# Designing a minibinder against a Deinococcus glyoxalase

This site on a Deinococcus glyoxalase mixes oily and aromatic side chains with charged ones and exposed backbone. A binder has to cover the nonpolar parts without leaving polar groups stripped of water and unpartnered. Nothing here is measured in a lab: structures and outcomes alike are computed.

Target sequence: MTLLSGFDHMTIQAPHGYQSQARAFFGTFLELPELAHPPVVTERGGLWFGLLDGRQLHIAVCEPFAPLDIGHPALRCTDLDAVLARAAEYGVVAMPDTLLSPLRRAFLSDPWGNRLEIIERP

Starting binder, 90 residues: MKVKIDTDRPAKLKIKQKSKDEFDIKLKLRNKKDKSKWNTVEAKKDLKKSAKNKGVSLFYYYDEEDDMAVFVSAKIDDDGDISIKIKVVD

Predicted starting complex, target first:
Amino acid sequence: MTLLSGFDHMTIQAPHGYQSQARAFFGTFLELPELAHPPVVTERGGLWFGLLDGRQLHIAVCEPFAPLDIGHPALRCTDLDAVLARAAEYGVVAMPDTLLSPLRRAFLSDPWGNRLEIIERP
Amino acid sequence: MKVKIDTDRPAKLKIKQKSKDEFDIKLKLRNKKDKSKWNTVEAKKDLKKSAKNKGVSLFYYYDEEDDMAVFVSAKIDDDGDISIKIKVVD
């Protein structure tokens, strides 16, 4: 018997008015489905996106906004080269990183400067 | 300065360079659902310093009515020339 069973979601912070940029970046570019959420979340300006494994990414308004220096979520992909090619196609800056070789990863910044790690798990 | 716009929509583009590292972009794209309307997208960016030396994403925009996303990026080459890329996804 285990007291905890896994991640449910991560919340990242964004400035007021973020929703259009989030739908472009997370919805269109990263192809994450936008999820329905309770009215109280909508009233606070929240937005939820799904991941393939059933976990979620939540975005919440923070005023004043500043991205964290270090803290960030890491998202899995099965084909990092495909992610990098799509980023190049869309004009999204991606920074491949070899510090943890042979593990392959790259860093993205969301529209407001939050760090996102994309890690390859085939 | 080089500019590439990846769209079949009628587009109007205005770029005002305020300095070698600073510029404003205003892009108008014809609305698909109402051809009398234009979707206006604006970006302001300062390409100075560290995060902007190899390329920078300037802004992202999504229009739910017209089901359209716009991605704007810029980079500075070794000679100081600015390249701007605009990707429109319908």
């Amino acid at each position: 018997m285990t007291l905890l069973s896994g991640f449910d979601h991560m919340t990242i912070q964004a400035p007021h008015g973020y929703q259009s940029q989030a739908r472009a970046f997370f919805g269109t570019f990263l192809e994450l489905p936008e999820l329905a959420h309770p009215p109280v979340v909508t009233e606070r300006g929240g937005l939820w996106f799904g991941l393939l494994d059933g976990r979620q990414l939540h975005i919440a308004v923070c005023e004043p906004f500043a991205p964290l220096d270090i803290g960030h979520p890491a998202l899995r992909c099965t084909d990092l080269d495909a992610v990098l090619a799509r980023a190049a196609e869309y004009g999204v800056v991606a920074m491949p990183d070899t510090l943890l070789s042979p593990l392959r990863r790259a860093f993205l910044s969301d529209p407001w400067g939050n760090r996102l790690e994309i890690i390859e798990r085939p | 300065m080089k500019v590439k716009i990846d769209t079949d929509r009628p587009a109007k583009l205005k770029i005002k360079q305020k300095s070698k590292d600073e510029f404003d972009i205003k892009l108008k794209l014809r609305n698909k659902k109402d051809k009398s309307k234009w979707n206006t997208v604006e970006a302001k960016k300062d390409l100075k310093k560290s995060a902007k030396n190899k390329g920078v994403s300037l802004f992202y925009y999504y229009d739910e009515e017209d089901d359209m996303a716009v991605f704007v990026s810029a980079k500075i080459d070794d000679d100081g020339d600015i390249s701007i890329k605009i990707k429109v996804v319908d």

Each step changes the parent sequence, meaning the best binder so far.

## G55T+Y61F

How would G55T+Y61F change the interaction with the target? The prediction is little change. In a binder loop, threonine packs against target V93, which glycine only grazed. Strand position 61 merely brushes target S20 and A24, with or without its hydroxyl. Neither change is kept.

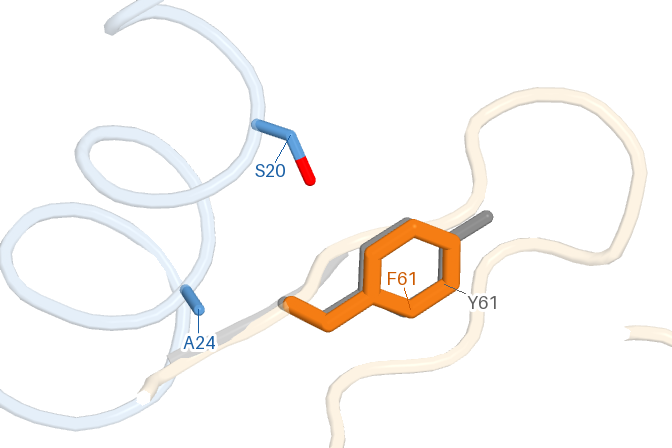
Y61F beside target S20 and A24, with the old side chain gray, the new one orange and target residues blue. Each close-up shows one of several predicted models, with close polar atoms joined by dashes; a bond that most other predictions lack is treated as absent in the text.

## A69I

How does A69I look for binding? Very poor: predicted binding deteriorates sharply. The binder's A69 sits on a strand against target helix residues A24 and T28, and with isoleucine no reliable complex emerges. The gap is probably too tight for a branched side chain, so alanine stays.

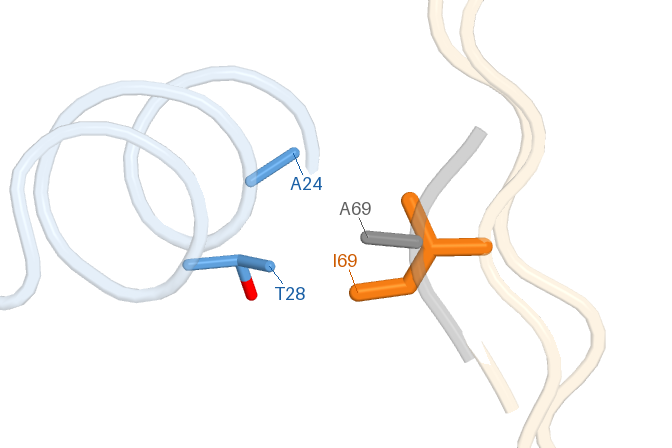
A69I with target A24 and T28.

## Y61V+K87N

Does Y61V+K87N leave the binder better or worse off? Its predicted binding is far worse, with no dependable placement on the target. Binder Y61 made only glancing contact, whereas K87 lay against target E89 and Y90 and formed a salt bridge with E89. Short, neutral asparagine cannot make that bridge, but valine may share the blame. Both changes are dropped.

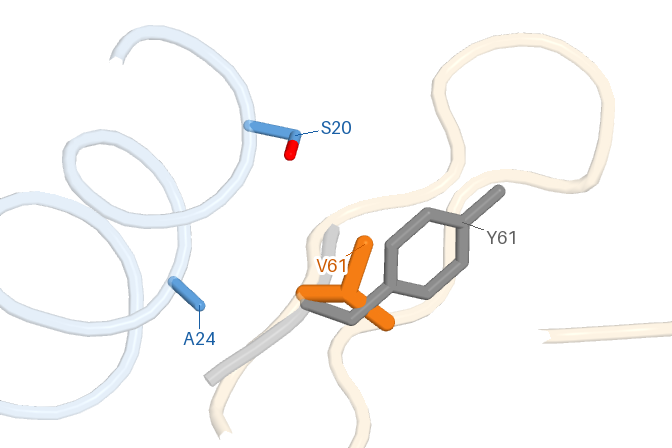
Y61V with target S20 and A24.

## S57R+Y60H

Would S57R+Y60H bind less well than the parent sequence? No, it is predicted to bind about as well. Arginine loses the serine's hydrogen bonding to the backbone of target G91 and V93. Histidine keeps the tyrosine's contacts with target Q21, F25 and P111 but not V92, which binder L58 now covers. Losses and gains may cancel, and the parent sequence stands.

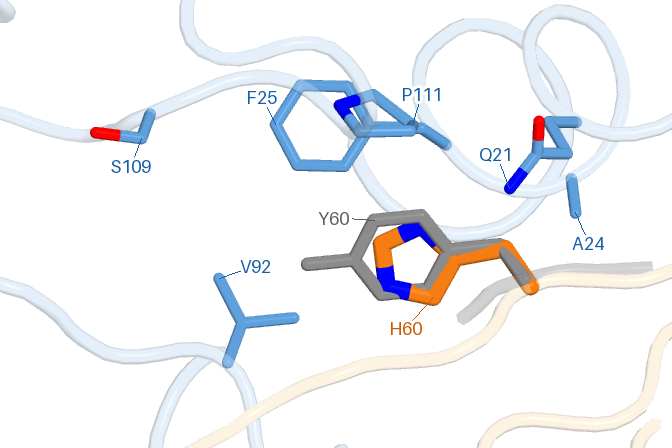
Y60H among target Q21, A24, F25, V92, S109 and P111.

## F71N

How does F71N change affinity for the target? It lowers predicted affinity greatly. The binder's F71 ring projects from a strand onto target A24, T28, F29 and Y90, a largely nonpolar patch. Small, polar asparagine presumably cannot cover it, and the model finds no convincing complex. Phenylalanine stays.

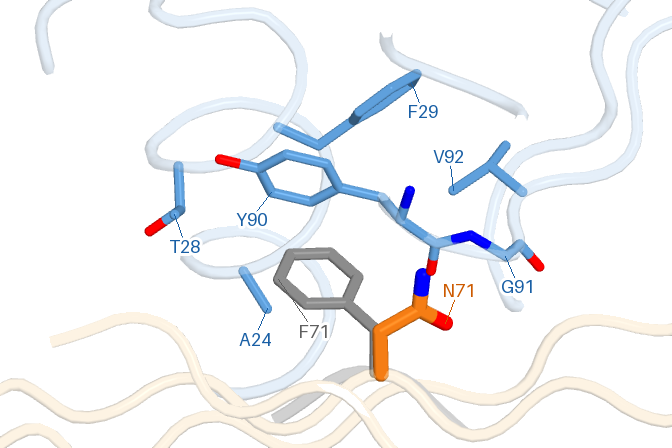
F71N laid onto the earlier design's pose, with target A24, T28, F29, Y90, G91 and V92.

## Y60P

Is Y60P expected to increase affinity? Yes, an increase is expected. Proline retains contact with target Q21 and P111 while giving up F25 and V92. Binder L58 takes over V92, and K54 settles against target V93 and M95. Histidine, paired with S57R, also brought L58 in without a gain, so proline may help by reshaping the strand and drawing in the K54 loop. Y60P joins the parent sequence.

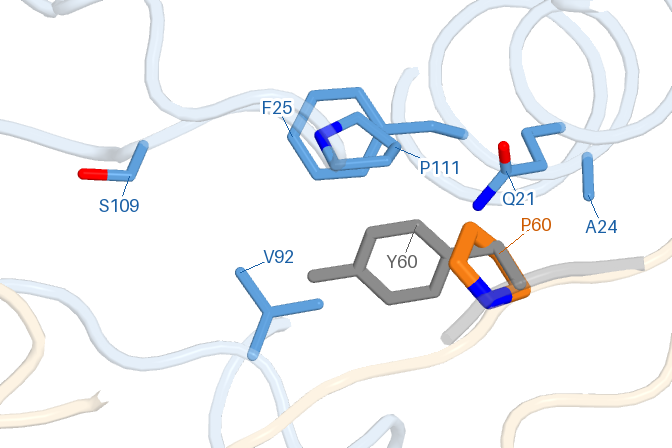
Y60P among target Q21, A24, F25, V92, S109 and P111.

## F23V+L47D

What would F23V+L47D do to the interaction? It is predicted to strengthen it. Neither the binder's strand position 23 nor its loop position 47 holds a lasting contact with the target, before or after. The contacts do not explain the gain, and neither change can be credited alone. Both are carried forward.

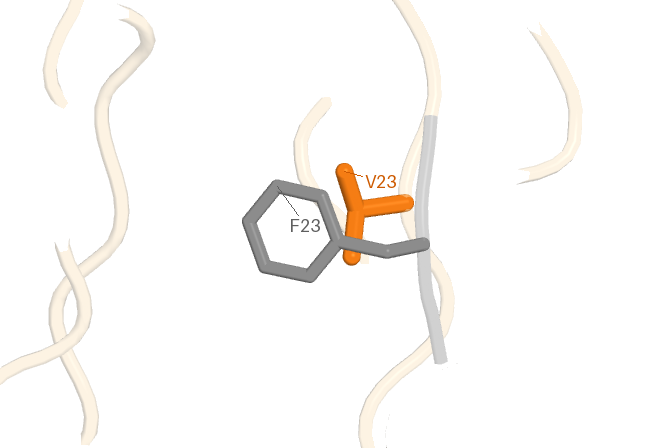
F23V, with no target residue close enough to draw.

## K45F

What is the outlook for K45F? Promising: predicted binding improves. Neither lysine nor phenylalanine at this binder strand position engages the target. However, binder N53 now hydrogen-bonds to the backbone of target V93 and rests against S109. The ring may act indirectly by positioning that loop. K45F enters the parent sequence.

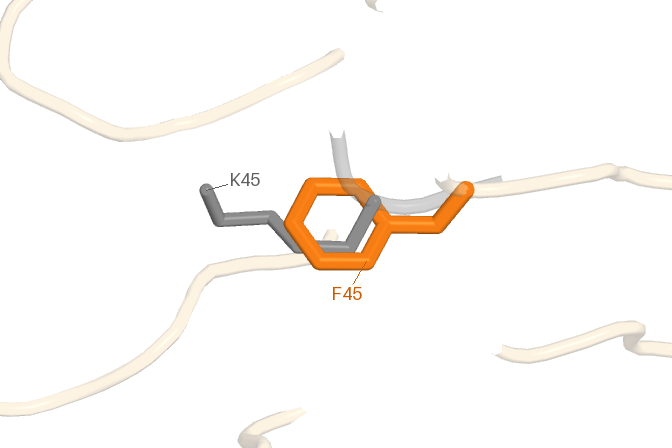
K45F, with no target residue within drawing range.

## I5L

Does the I5L variant hold the target more tightly or more loosely than the parent sequence? Neither; modelled binding looks about equal. The change swaps similar nonpolar side chains on the binder's first strand, and neither maintains contact with the target. Isoleucine stays.

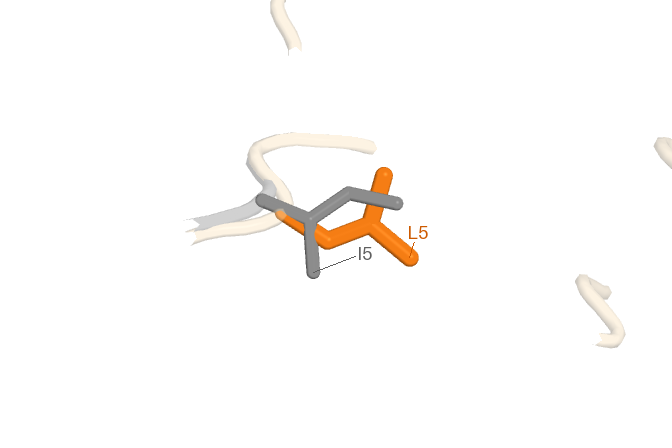
I5L, with no target residue near enough to show.

## F71E+V89I

Would F71E+V89I bind less well than the parent sequence? Yes, far less well in the prediction, which yields no trustworthy pose. Glutamate brings a charge to the nonpolar patch that binder F71 covered, while isoleucine enlarges binder V89 where it met target T28 and Y90. Given F71N, losing the ring is the likelier cause, though V89I is not tested alone. Neither is kept.

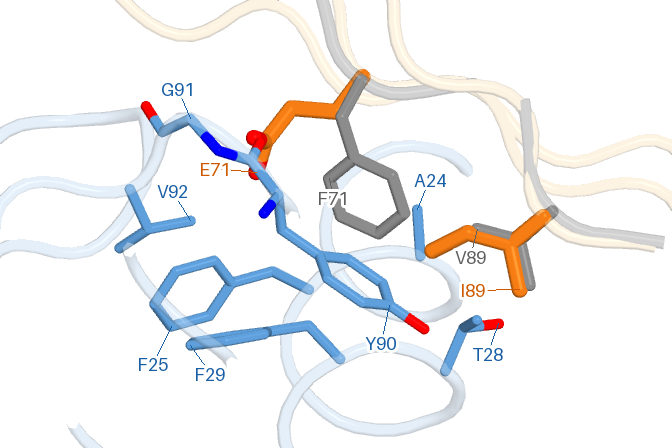
F71E+V89I laid onto the earlier design's pose, with target A24, F25, T28, F29, Y90, G91 and V92.

## P10E+S83D

How does P10E+S83D affect affinity? Computed affinity falls steeply. Neither binder position, 10 in a loop or 83 on a strand, steadily touches the target in either form. Yet binder N53 loses its hydrogen bond to target V93 and its contact with S109. Binder Y62 gains a backbone-to-backbone hydrogen bond with target S20, and A69 meets target A24, apparently without compensating. The pair is discarded.

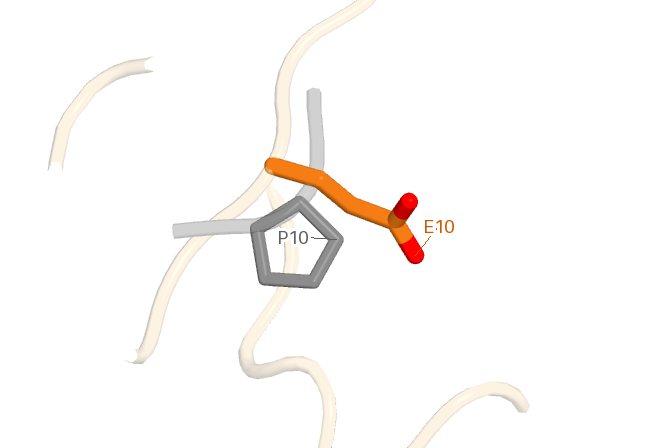
P10E, with the old binder laid onto the new pose and no target residue close enough to draw.

## S83D

Is S83D alone expected to increase affinity? No; essentially no change is expected. Aspartate, like serine, stays clear of the target, which points to P10E as the source of the previous loss. The parent sequence keeps serine.

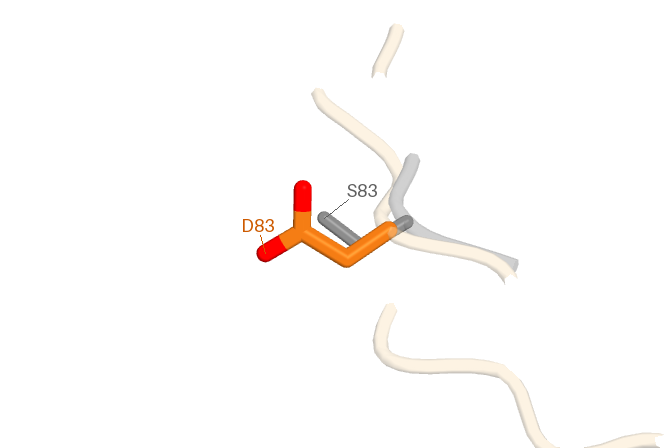
S83D, with no target residue within drawing range.

## P10E

How would P10E alone change the interaction? It is predicted to weaken it severely. Position 10 still makes no steady contact, but binder N53 again lets go of target V93 and S109 as A69 meets target A24. Proline restricts the backbone, so it may hold the binder in a shape that places the N53 loop. P10 stays.

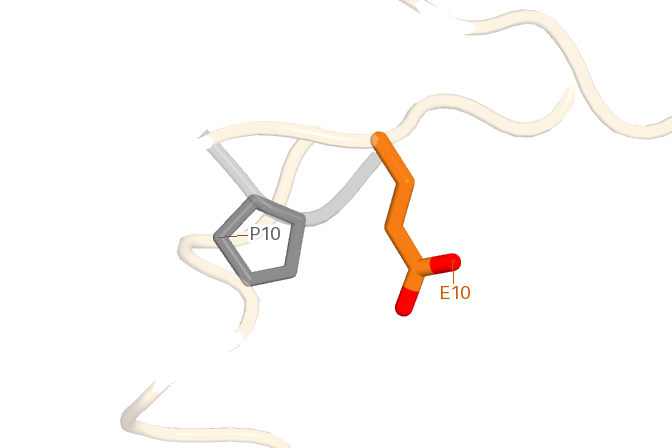
P10E, with no target residue near enough to show.

## Y61F

How does Y61F look on its own? Unremarkable, with predicted binding about unchanged. Either ring only skims target S20 and A24, so the hydroxyl seems to contribute little. Tyrosine is retained.

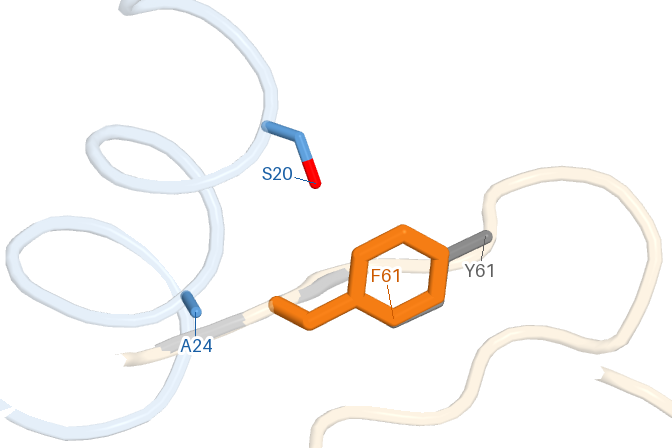
Y61F beside target S20 and A24.

## K54N+P60D

Is binding better or worse with K54N+P60D? Much worse, the model predicts. Asparagine keeps contact with target M95 but loses V93, and aspartate keeps target P111 but loses Q21. Binder N53 also detaches from target V93 and S109, while A69 gains target A24. A shorter chain at 54 or a charge beside nonpolar surface at 60 could be responsible. Both changes are rejected.

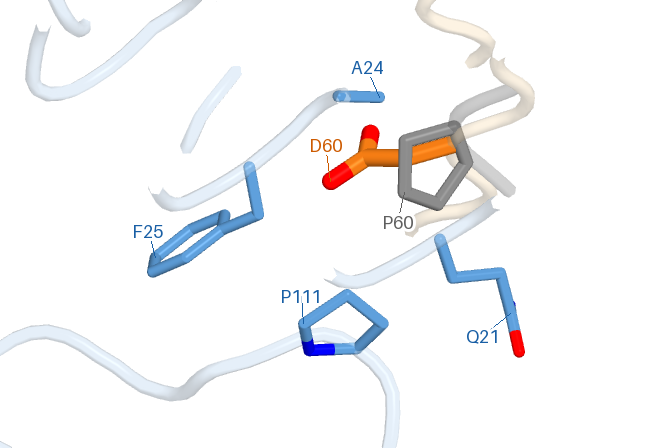
P60D with target Q21, A24, F25 and P111.

## E64R

Would E64R bind less well than the parent sequence? No, about as well, according to the prediction. In a binder loop, glutamate's salt bridge with target R23 gives way to neighboring positive charges, and binder P60 gains contact with target A24. The bridge may be worth little because water screens it. E64 stays.

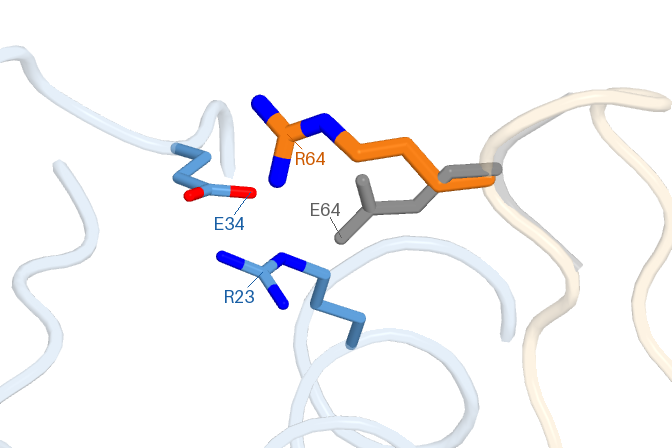
E64R with target R23 and E34.

## K87T

What does K87T do to affinity? It lowers predicted affinity. Threonine hydrogen-bonds to the backbone of target E89 but gives up the lysine's salt bridge and its packing against E89 and Y90. Binder N53 again releases target V93 and S109 as A69 meets target A24. With K87N also part of a losing pair, length and positive charge seem useful here, and lysine stays.

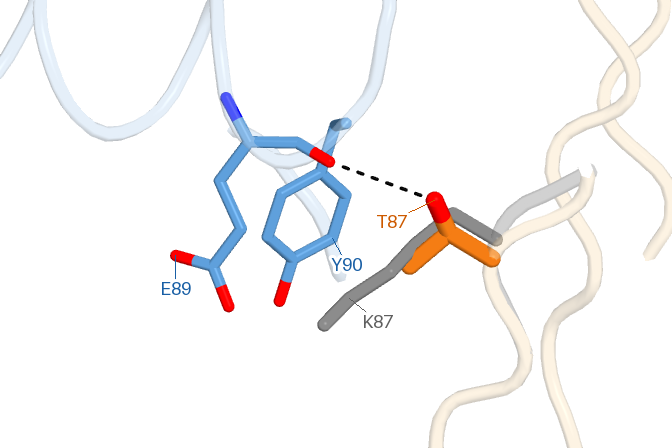
K87T with target E89 and Y90.

## What this target wants from a binder

The best design carries F23V+K45F+L47D+Y60P. Its interface is confidently modelled, and its predicted binding is far better than that of the starting binder.

Final sequence: MKVKIDTDRPAKLKIKQKSKDEVDIKLKLRNKKDKSKWNTVEAKFDDKKSAKNKGVSLFPYYDEEDDMAVFVSAKIDDDGDISIKIKVVD

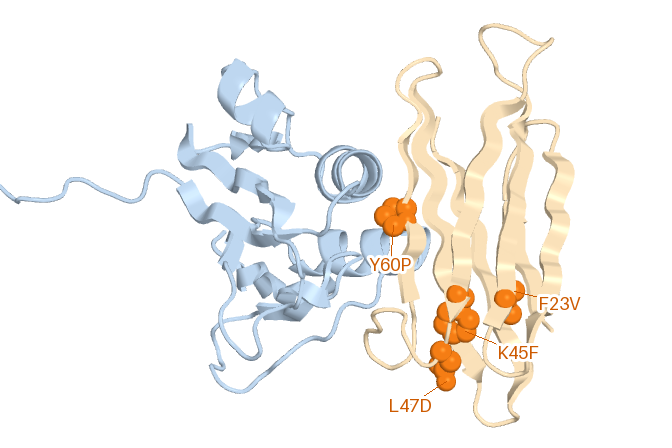
The final complex, with the target pale blue, the binder pale orange and side chains that differ from the start as orange spheres.

The predictions favor a nonpolar center: an aromatic ring at binder position 71 over target A24, T28, F29 and Y90, with small A69 against target T28. Compact proline is preferred at 60, beside target Q21 and P111, with binder L58 covering target F25 and V92.

At the edges, they favor a long, positive side chain at binder 87 to pair with target E89, and a loop that lays N53 and K54 against target V93. The N53 hydrogen bond to that backbone appears with one gain and vanishes in several losses. Binder P10 and F45 seem to support it indirectly, whereas the charge at 64 and the hydroxyl at 61 matter little.

The predictions argue against branched bulk at binder 69, polar or charged side chains at 71, shortening K87, and assuming that a residue such as P10 is free to change because it does not touch the target.